The starting design is a 72-residue minibinder that rests two helices against its target, a Toprim-like protein from Nitrobacteraceae. Every structure and binding outcome here is computed, with nothing measured in a laboratory.

Target sequence: MGLNGVRKLIFNQDAVSQAKNIYICEGVTDTLSATEMGLTAIGLTGASTTFSTNLLRSMRSKTAYIIPDNDEAGKAMEARVTALFRRAGIQFVVQRVPHGKDLNDYLVWRKQK

Starting binder sequence: QSKKKREKLKKKYKKVLPEVYEKIKEAKKNGQPESEVAREVLAAARKAAKSPEEYKALLEEFGEMVLEIYSQ

Co-folded model of the target and the binder:
Amino acid sequence: MGLNGVRKLIFNQDAVSQAKNIYICEGVTDTLSATEMGLTAIGLTGASTTFSTNLLRSMRSKTAYIIPDNDEAGKAMEARVTALFRRAGIQFVVQRVPHGKDLNDYLVWRKQK
Amino acid sequence: QSKKKREKLKKKYKKVLPEVYEKIKEAKKNGQPESEVAREVLAAARKAAKSPEEYKALLEEFGEMVLEIYSQ
């Protein structure tokens, strides 16, 4: 099933059980890039992606690291997820991508330096 | 632009794309966790890609395959 026009799911969701620090990325590509870096990550696959009650509950014992893209969609994701996590009692930190639009751009740029 | 890029990617990687898709389907059938398959497709993209841009495009394609199959 394609992602357009249907409820988006959280990519890589079972990874939450694997660590205390969970990286919240936009989409599958950034999640895979974070995984390549050795981070435990899950991906929001669309603007309407929802966190299930069970997932939110499991996140309360974790620290979430929210990695928004450097664009308007990333600003919207940051606002939505921080509000949700604050309401759900989930500890979080927002981290900016230091270079480029997204985490994958940063990794490519860093390797070329 | 993206439609043309996807068609070019499909032609260049016409063998590997279906092979990875079938491997993901088998992994789900066998009960393999999504996070383990995600690491496997990351390795597959690294092995197959001929440039950083194509690596990113393959990650997107393989990641969407995993998401599609594991959301069923």
């Amino acid at each position: 099933m394609g992602l357009n026009g249907v409820r988006k799911l959280i990519f890589n969701q079972d990874a939450v059980s694997q660590a205390k620090n969970i990286y919240i990325c936009e989409g599958v590509t950034d999640t895979l890039s974070a995984t390549e870096m050795g981070l435990t990550a899950i991906g929001l696959t669309g603007a309407s992606t929802t966190f299930s009650t069970n997932l939110l509950r499991s996140m309360r014992s974790k620290t979430a690291y929210i990695i928004p893209d450097n664009d308007e969609a990333g600003k919207a994701m940051e606002a939505r997820v921080t509000a949700l996590f604050r309401r759900a009692g989930i500890q979080f930190v927002v981290q900016r991508v230091p270079h480029g639009k997204d985490l994958n751009d940063y990794l490519v740029w860093r390797k070329q330096k | 632009q993206s439609k043309k890029k996807r068609e070019k990617l499909k032609k260049k990687y016409k063998k590997v794309l279906p092979e990875v898709y079938e491997k993901i389907k088998e992994a789900k059938k066998n009960g393999q966790p999504e996070s383990e398959v995600a690491r496997e497709v990351l390795a597959a993209a690294r092995k197959a890609a001929k440039s950083p841009e194509e690596y990113k495009a393959l990650l997107e394609e393989f990641g969407e395959m995993v998401l599609e199959i594991y959301s069923q």

On the binder's third helix, E34 and S35 hydrogen-bond to the target's N12 and D14, L42 lies against L32, T35 and E36, and R46 forms a salt bridge with E36. On its fourth helix, Y55 hydrogen-bonds to target E36, K56 pairs with target D102 and D105, and L59, V66 and L67 cover a largely nonpolar stretch that includes target L32, F11 and V28. All swaps are made in the binder, each pair on the running best.

## Candidate 1: positions 34 and 41

Where does the E34H and V41M variant stand relative to the running best? It is predicted to be about level, so the starting design stays. H34 keeps the hydrogen bond to the target's N12 backbone and removes a negative charge near target D14, while M41 reaches target F11 and L32. Binder S35 loses its bond to target Q18, however, so gains and losses may cancel.

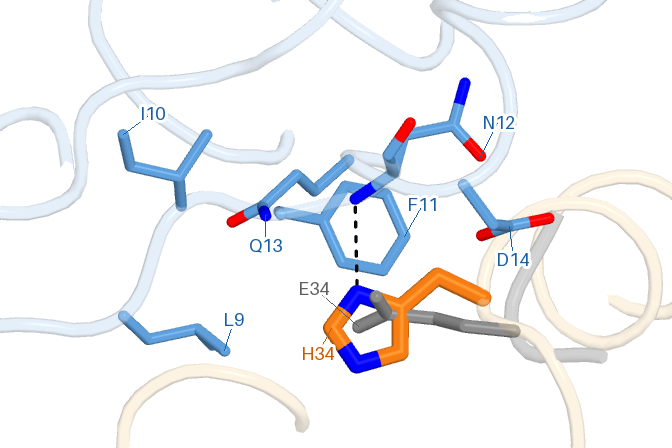
E34H beside target F11, N12 and D14, with the old side chain gray, the new one orange and target residues blue. Here and below, any dashes link polar atoms that lie close in one sampled model; the text follows the consensus of the predictions, so the two can differ.

## Candidate 2: positions 34 and 68

Do E34K and E68Q do anything to binding? Yes, they are predicted to weaken it greatly. Lysine might seem a good partner for target D14, but the variant cannot be placed reliably on the target. Binder E68 has no regular contact to lose, which casts suspicion on K34 without proving it responsible.

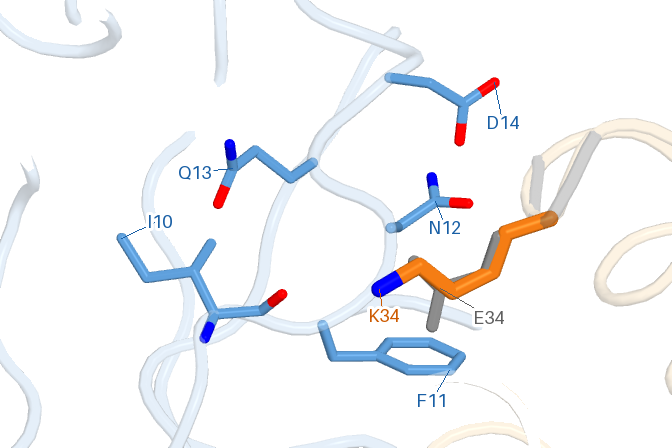
E34K laid onto the earlier pose, near target F11, N12 and D14.

## Candidate 3: positions 64 and 66

Do E64Y and V66L damage the interface? No, predicted binding holds about steady, and neither swap is kept. Y64 meets target V28 as the glutamate does, and L66 takes over the valine's contact with target F11. The larger side chains seem to fit without finding new partners.

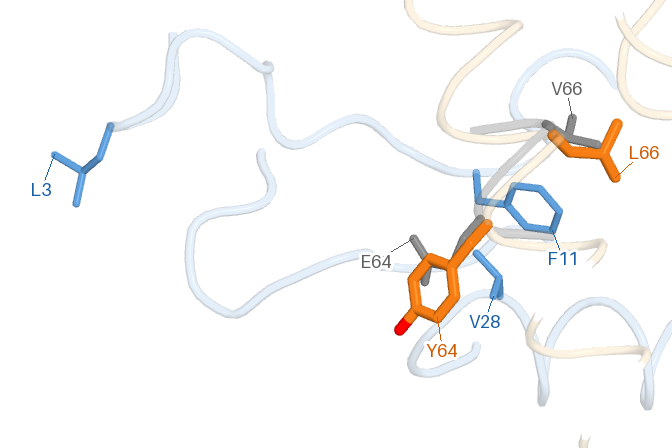
E64Y and V66L with target F11 and V28.

## Candidate 4: positions 34 and 35

How does E34K with S35H compare with the running best? It falls far behind in the prediction. The small serine hydrogen-bonds to target D14 and Q18, which a bulky histidine may be unable to do, but no dependable pose emerges to show this. E34K recurs here with a different partner and the same result, adding to the suspicion.

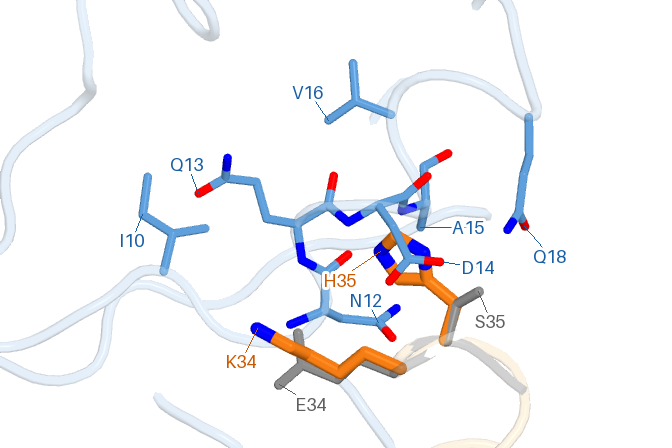
S35H and E34K laid onto the earlier pose, near target N12, D14 and Q18.

## Candidate 5: positions 42 and 59

Do L42E and L59F change binding? Yes, computed binding is much weaker. E42 gives up the leucine's contact with target T35 and brings a negative charge close to target E36. F59 still touches target L32 and adds S33, so repulsion at position 42 is the likelier explanation, though the swaps are not separated.

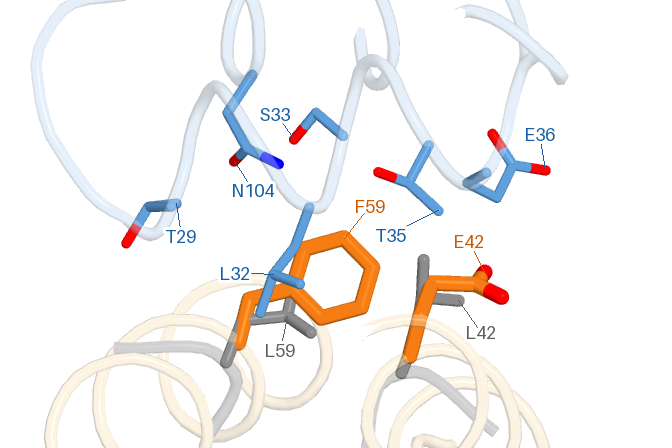
L59F and L42E around target L32, S33, T35 and E36.

## Candidate 6: positions 38 and 68

Do A38M and E68M harm the interface? Yes, predicted binding suffers badly. Binder A38 only grazes target F11, N12 and L32, whereas methionine presses against these and also T31 and T35. Position 68 stays clear of the target. The added contacts do not explain the loss.

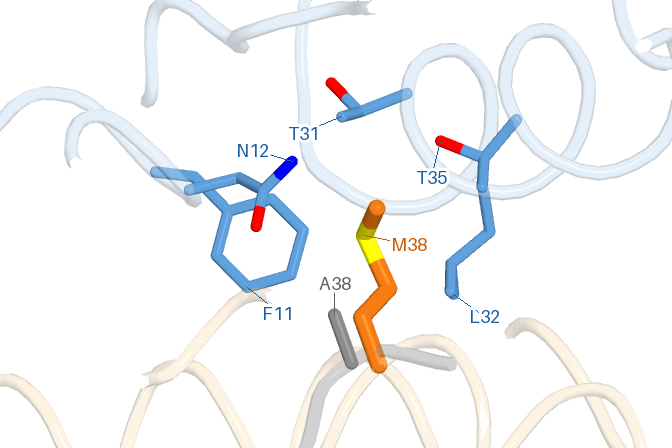
A38M among target F11, N12, T31, L32 and T35.

## Candidate 7: positions 55 and 60

Where do Y55F and E60Y leave the design? Ahead, by prediction, and this becomes the running best. F55 loses the tyrosine's hydrogen bond to target E36 but still leans on that residue. Y60, like the glutamate, just brushes target V28 and T29, while binder L59 gains contact with T29. A less polar helix face may settle more easily here, but neither swap can claim the credit alone.

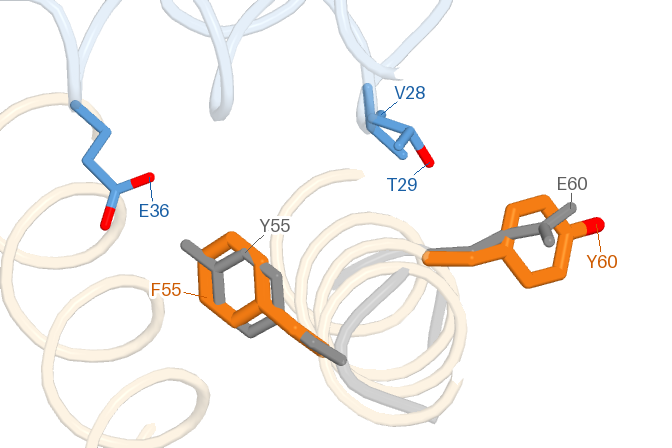
Y55F and E60Y with target V28, T29 and E36.

## Candidate 8: positions 35 and 42

Do S35T and L42N affect binding? Yes, they are expected to weaken it sharply. Binder T35 keeps a hydrogen bond to target Q18 but loses the serine's bonds to D14. N42 bonds to the target's L32 backbone while giving up the leucine's contacts with target T35 and E36. That new bond seems a poor exchange for what both positions lose.

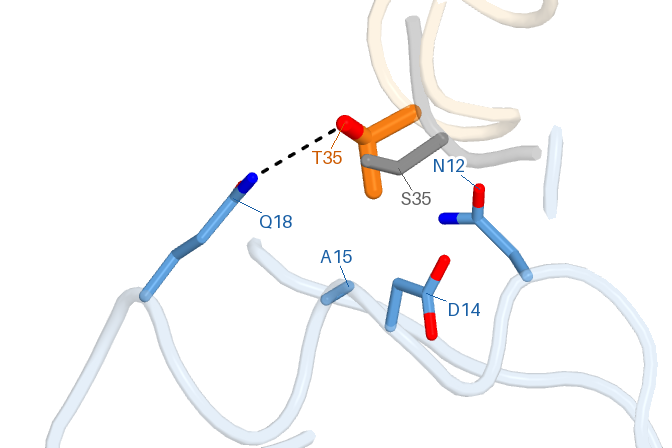
S35T beside target D14, A15 and Q18.

## Candidate 9: positions 59 and 60

Is the interface hurt by L59A and Y60M? Yes, modelled binding drops steeply. Binder L59 lies against target T29 and L32, but alanine scarcely reaches L32, and M60 only skims T29. Binder K56 also loses its salt bridge to target D102. Shortening the leucine probably leaves a gap in the middle of the interface.

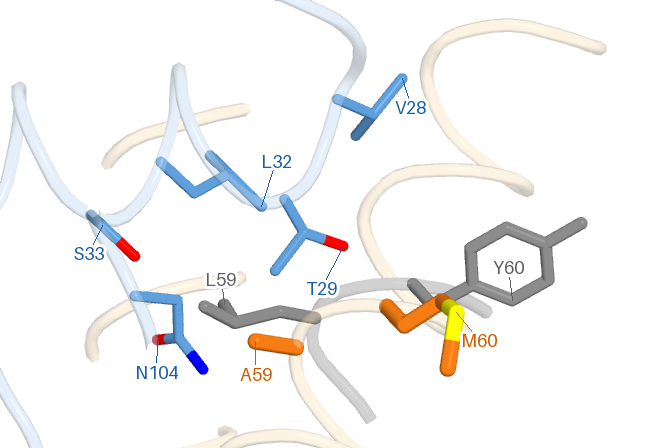
L59A and Y60M near target V28, T29 and L32.

## Candidate 10: positions 38 and 72

How does A38R with Q72R stand against the running best? It is predicted to trail by a wide margin. No reliable binding arrangement appears. Position 72 is the binder's last residue and has no lasting contact, so a plausible cause is the long, charged R38 facing nonpolar target F11 and L32.

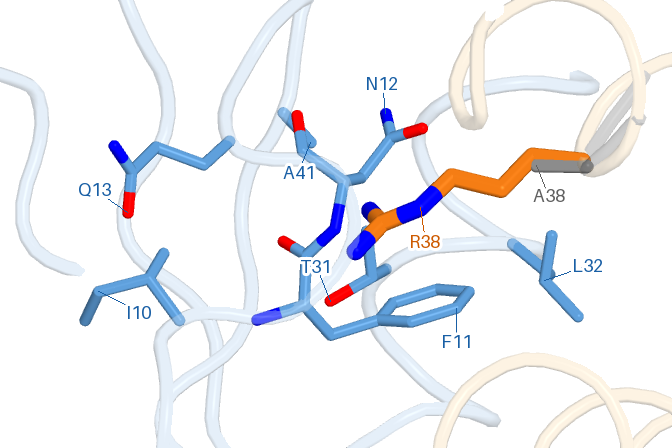
A38R laid onto the earlier pose, near target F11, N12 and L32.

## Candidate 11: positions 42 and 46

Do L42W and R46L make a difference? Yes, predicted binding is far weaker. W42 reaches target S33 and L107 but leaves T35, and L46 loses the arginine's salt bridge with target E36. Binder F55 comes away from E36 as well. The missing charge pair, the bulky ring or both could be responsible.

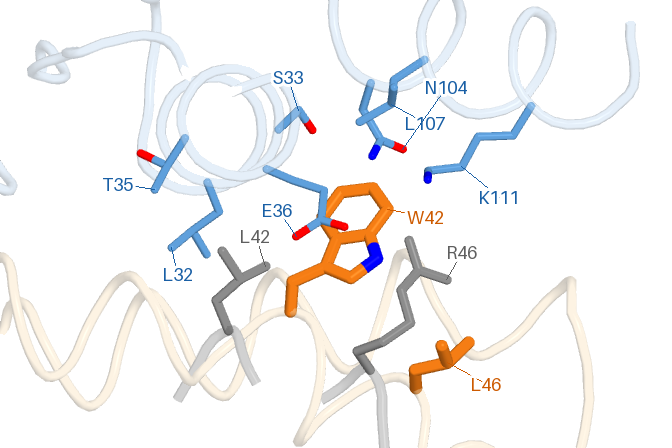
L42W and R46L around target S33, T35, E36 and L107.

## Candidate 12: positions 56 and 58

Do K56G and L58F damage the interface? No, they are predicted to benefit binding, and both join the running best. Glycine gives up the lysine's salt bridges with target D102 and D105, and its backbone hydrogen-bonds to target N104. The pose shifts, bringing binder V41 and L42 against target L32. Removing the side chain may let the helix sit closer. F58 makes no consistent target contact, though it could contribute through the binder's own fold.

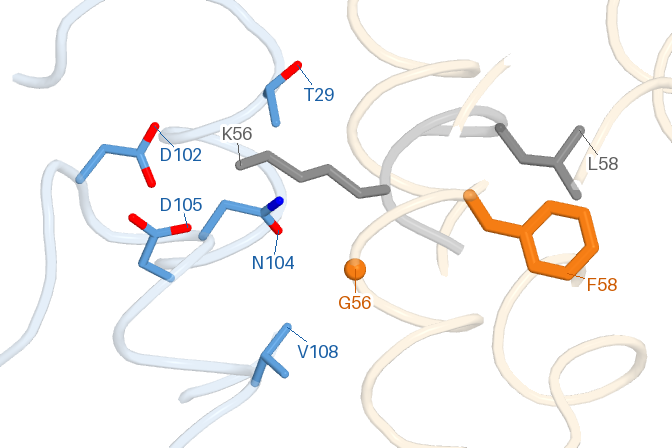
K56G and L58F with target D102, N104 and D105.

## Candidate 13: positions 33 and 56

Where does the P33F and G56D variant stand? Well behind the running best, as computed. F33, in a binder loop, makes fuller contact with target D14, and D56 bonds to target N104 and touches V108. Meanwhile, binder P52 loses target Q112, and L59 loses its backbone bond to target T29. A side chain at 56 may hold the helix away, though losing the proline could also matter.

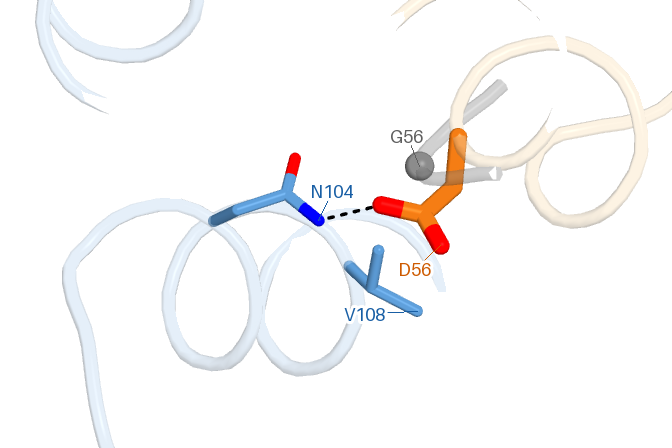
G56D beside target N104 and V108.

## Candidate 14: positions 33 and 52

Do P33Y and P52Q alter binding? Yes, they are predicted to weaken it, though less severely than the previous pair. Y33 rests on target D14, and Q52 keeps the proline's contacts with target K111 and Q112. Yet binder E53 loses its bond to Q112, and F55 loses K111. Either proline may help by holding the backbone in shape.

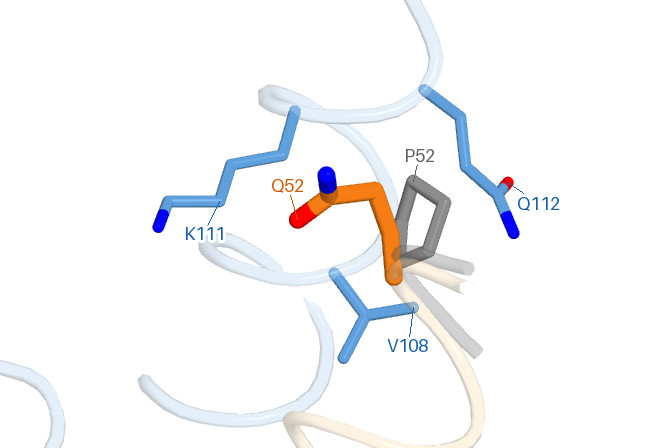
P52Q near target V108, K111 and Q112.

## Candidate 15: positions 38 and 60

Does the interface suffer from A38I and Y60D? No, predicted binding roughly holds, and the running best stays. I38 fills out against target F11, N12, L32 and T35, and D60 adds a hydrogen bond to target T29. In exchange, binder V41 loses target L32 and V66 loses V28. In this combination, position 38 tolerates a larger side chain and position 60 needs no ring.

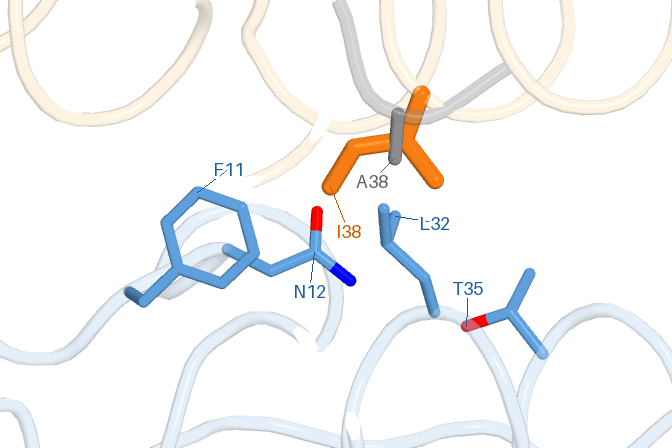
A38I among target F11, N12, L32 and T35.

## Candidate 16: positions 55 and 67

How do F55K and L67E compare with the running best? They put the design far behind in predicted binding. K55 gains a salt bridge with target E36 but loses the ring's contacts with target L107 and K111. E67 keeps target T45 and sets a charge against nonpolar F11 and V28, and the pose shifts. Both swaps replace hydrophobic side chains with charged ones, which are probably costly to shield from water.

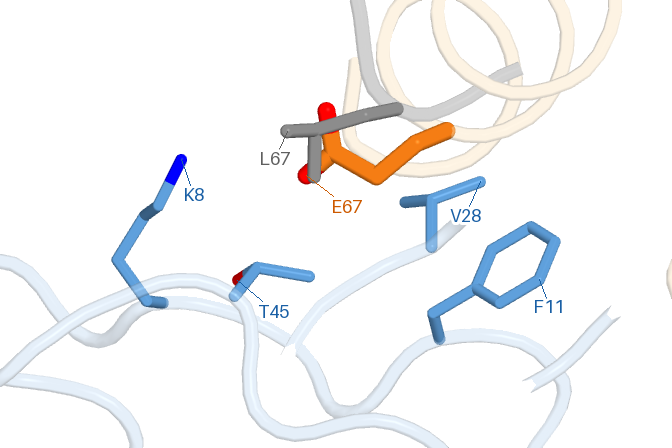
L67E near target F11, V28 and T45, with the old binder laid onto the new pose.

## Candidate 17: positions 55 and 56

Do F55Y and G56K do anything to binding? Yes, restoring these starting residues greatly weakens it in the prediction. K56 regains its salt bridges with target D102 and D105, but Y55 makes only glancing contact with target E36, N104 and L107, and binder P52 leaves target K111 and Q112. This supports F55 and G56 as a pair, without separating their contributions.

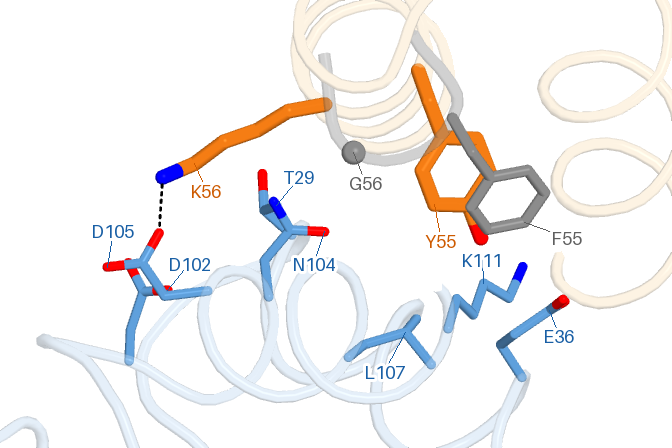
F55Y and G56K with target E36, D102, N104, D105 and L107.

## What this target wants

The best design overall is candidate 12, carrying Y55F, K56G, L58F and E60Y. It is predicted to bind far better than the start, with a confidently modelled interface.

Final binder sequence: QSKKKREKLKKKYKKVLPEVYEKIKEAKKNGQPESEVAREVLAAARKAAKSPEEFGAFLYEFGEMVLEIYSQ

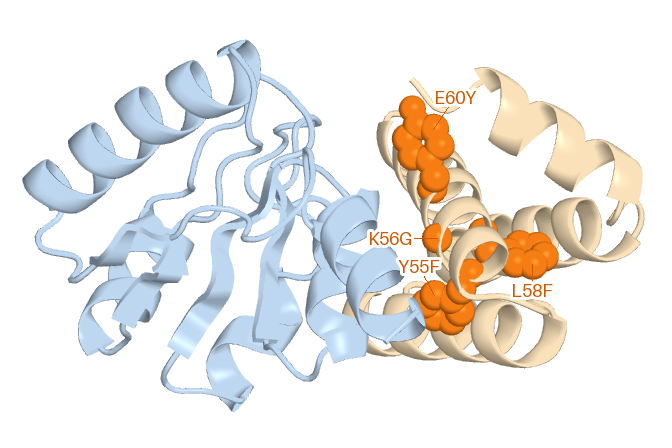
The final complex, with the target pale blue, the binder pale orange and side chains that differ from the start as orange spheres.

Since every swap comes with a partner, preferences at single positions are inferences. The predictions favor a nonpolar center, with binder V41, L42 and L59 around target L32, and V66 and L67 beside target F11, V28 and T45. They also favor phenylalanine at 55 against target E36, L107 and K111, together with glycine at 56 next to target N104.

Around this center, the favored design keeps a small serine at 35 bonding to target D14, glutamate at 34 bonding to the N12 backbone, arginine at 46 pairing with E36, and prolines at 33 and 52. Histidine at 34 appears acceptable, and positions 60, 64 and 66 allow some variation.

The predictions argue against lysine at 34, methionine or arginine at 38, replacing either central leucine, and charges at 55, 56 or 67. They favor a close fit between the helices and the target, even at the cost of a hydrogen bond or salt bridge.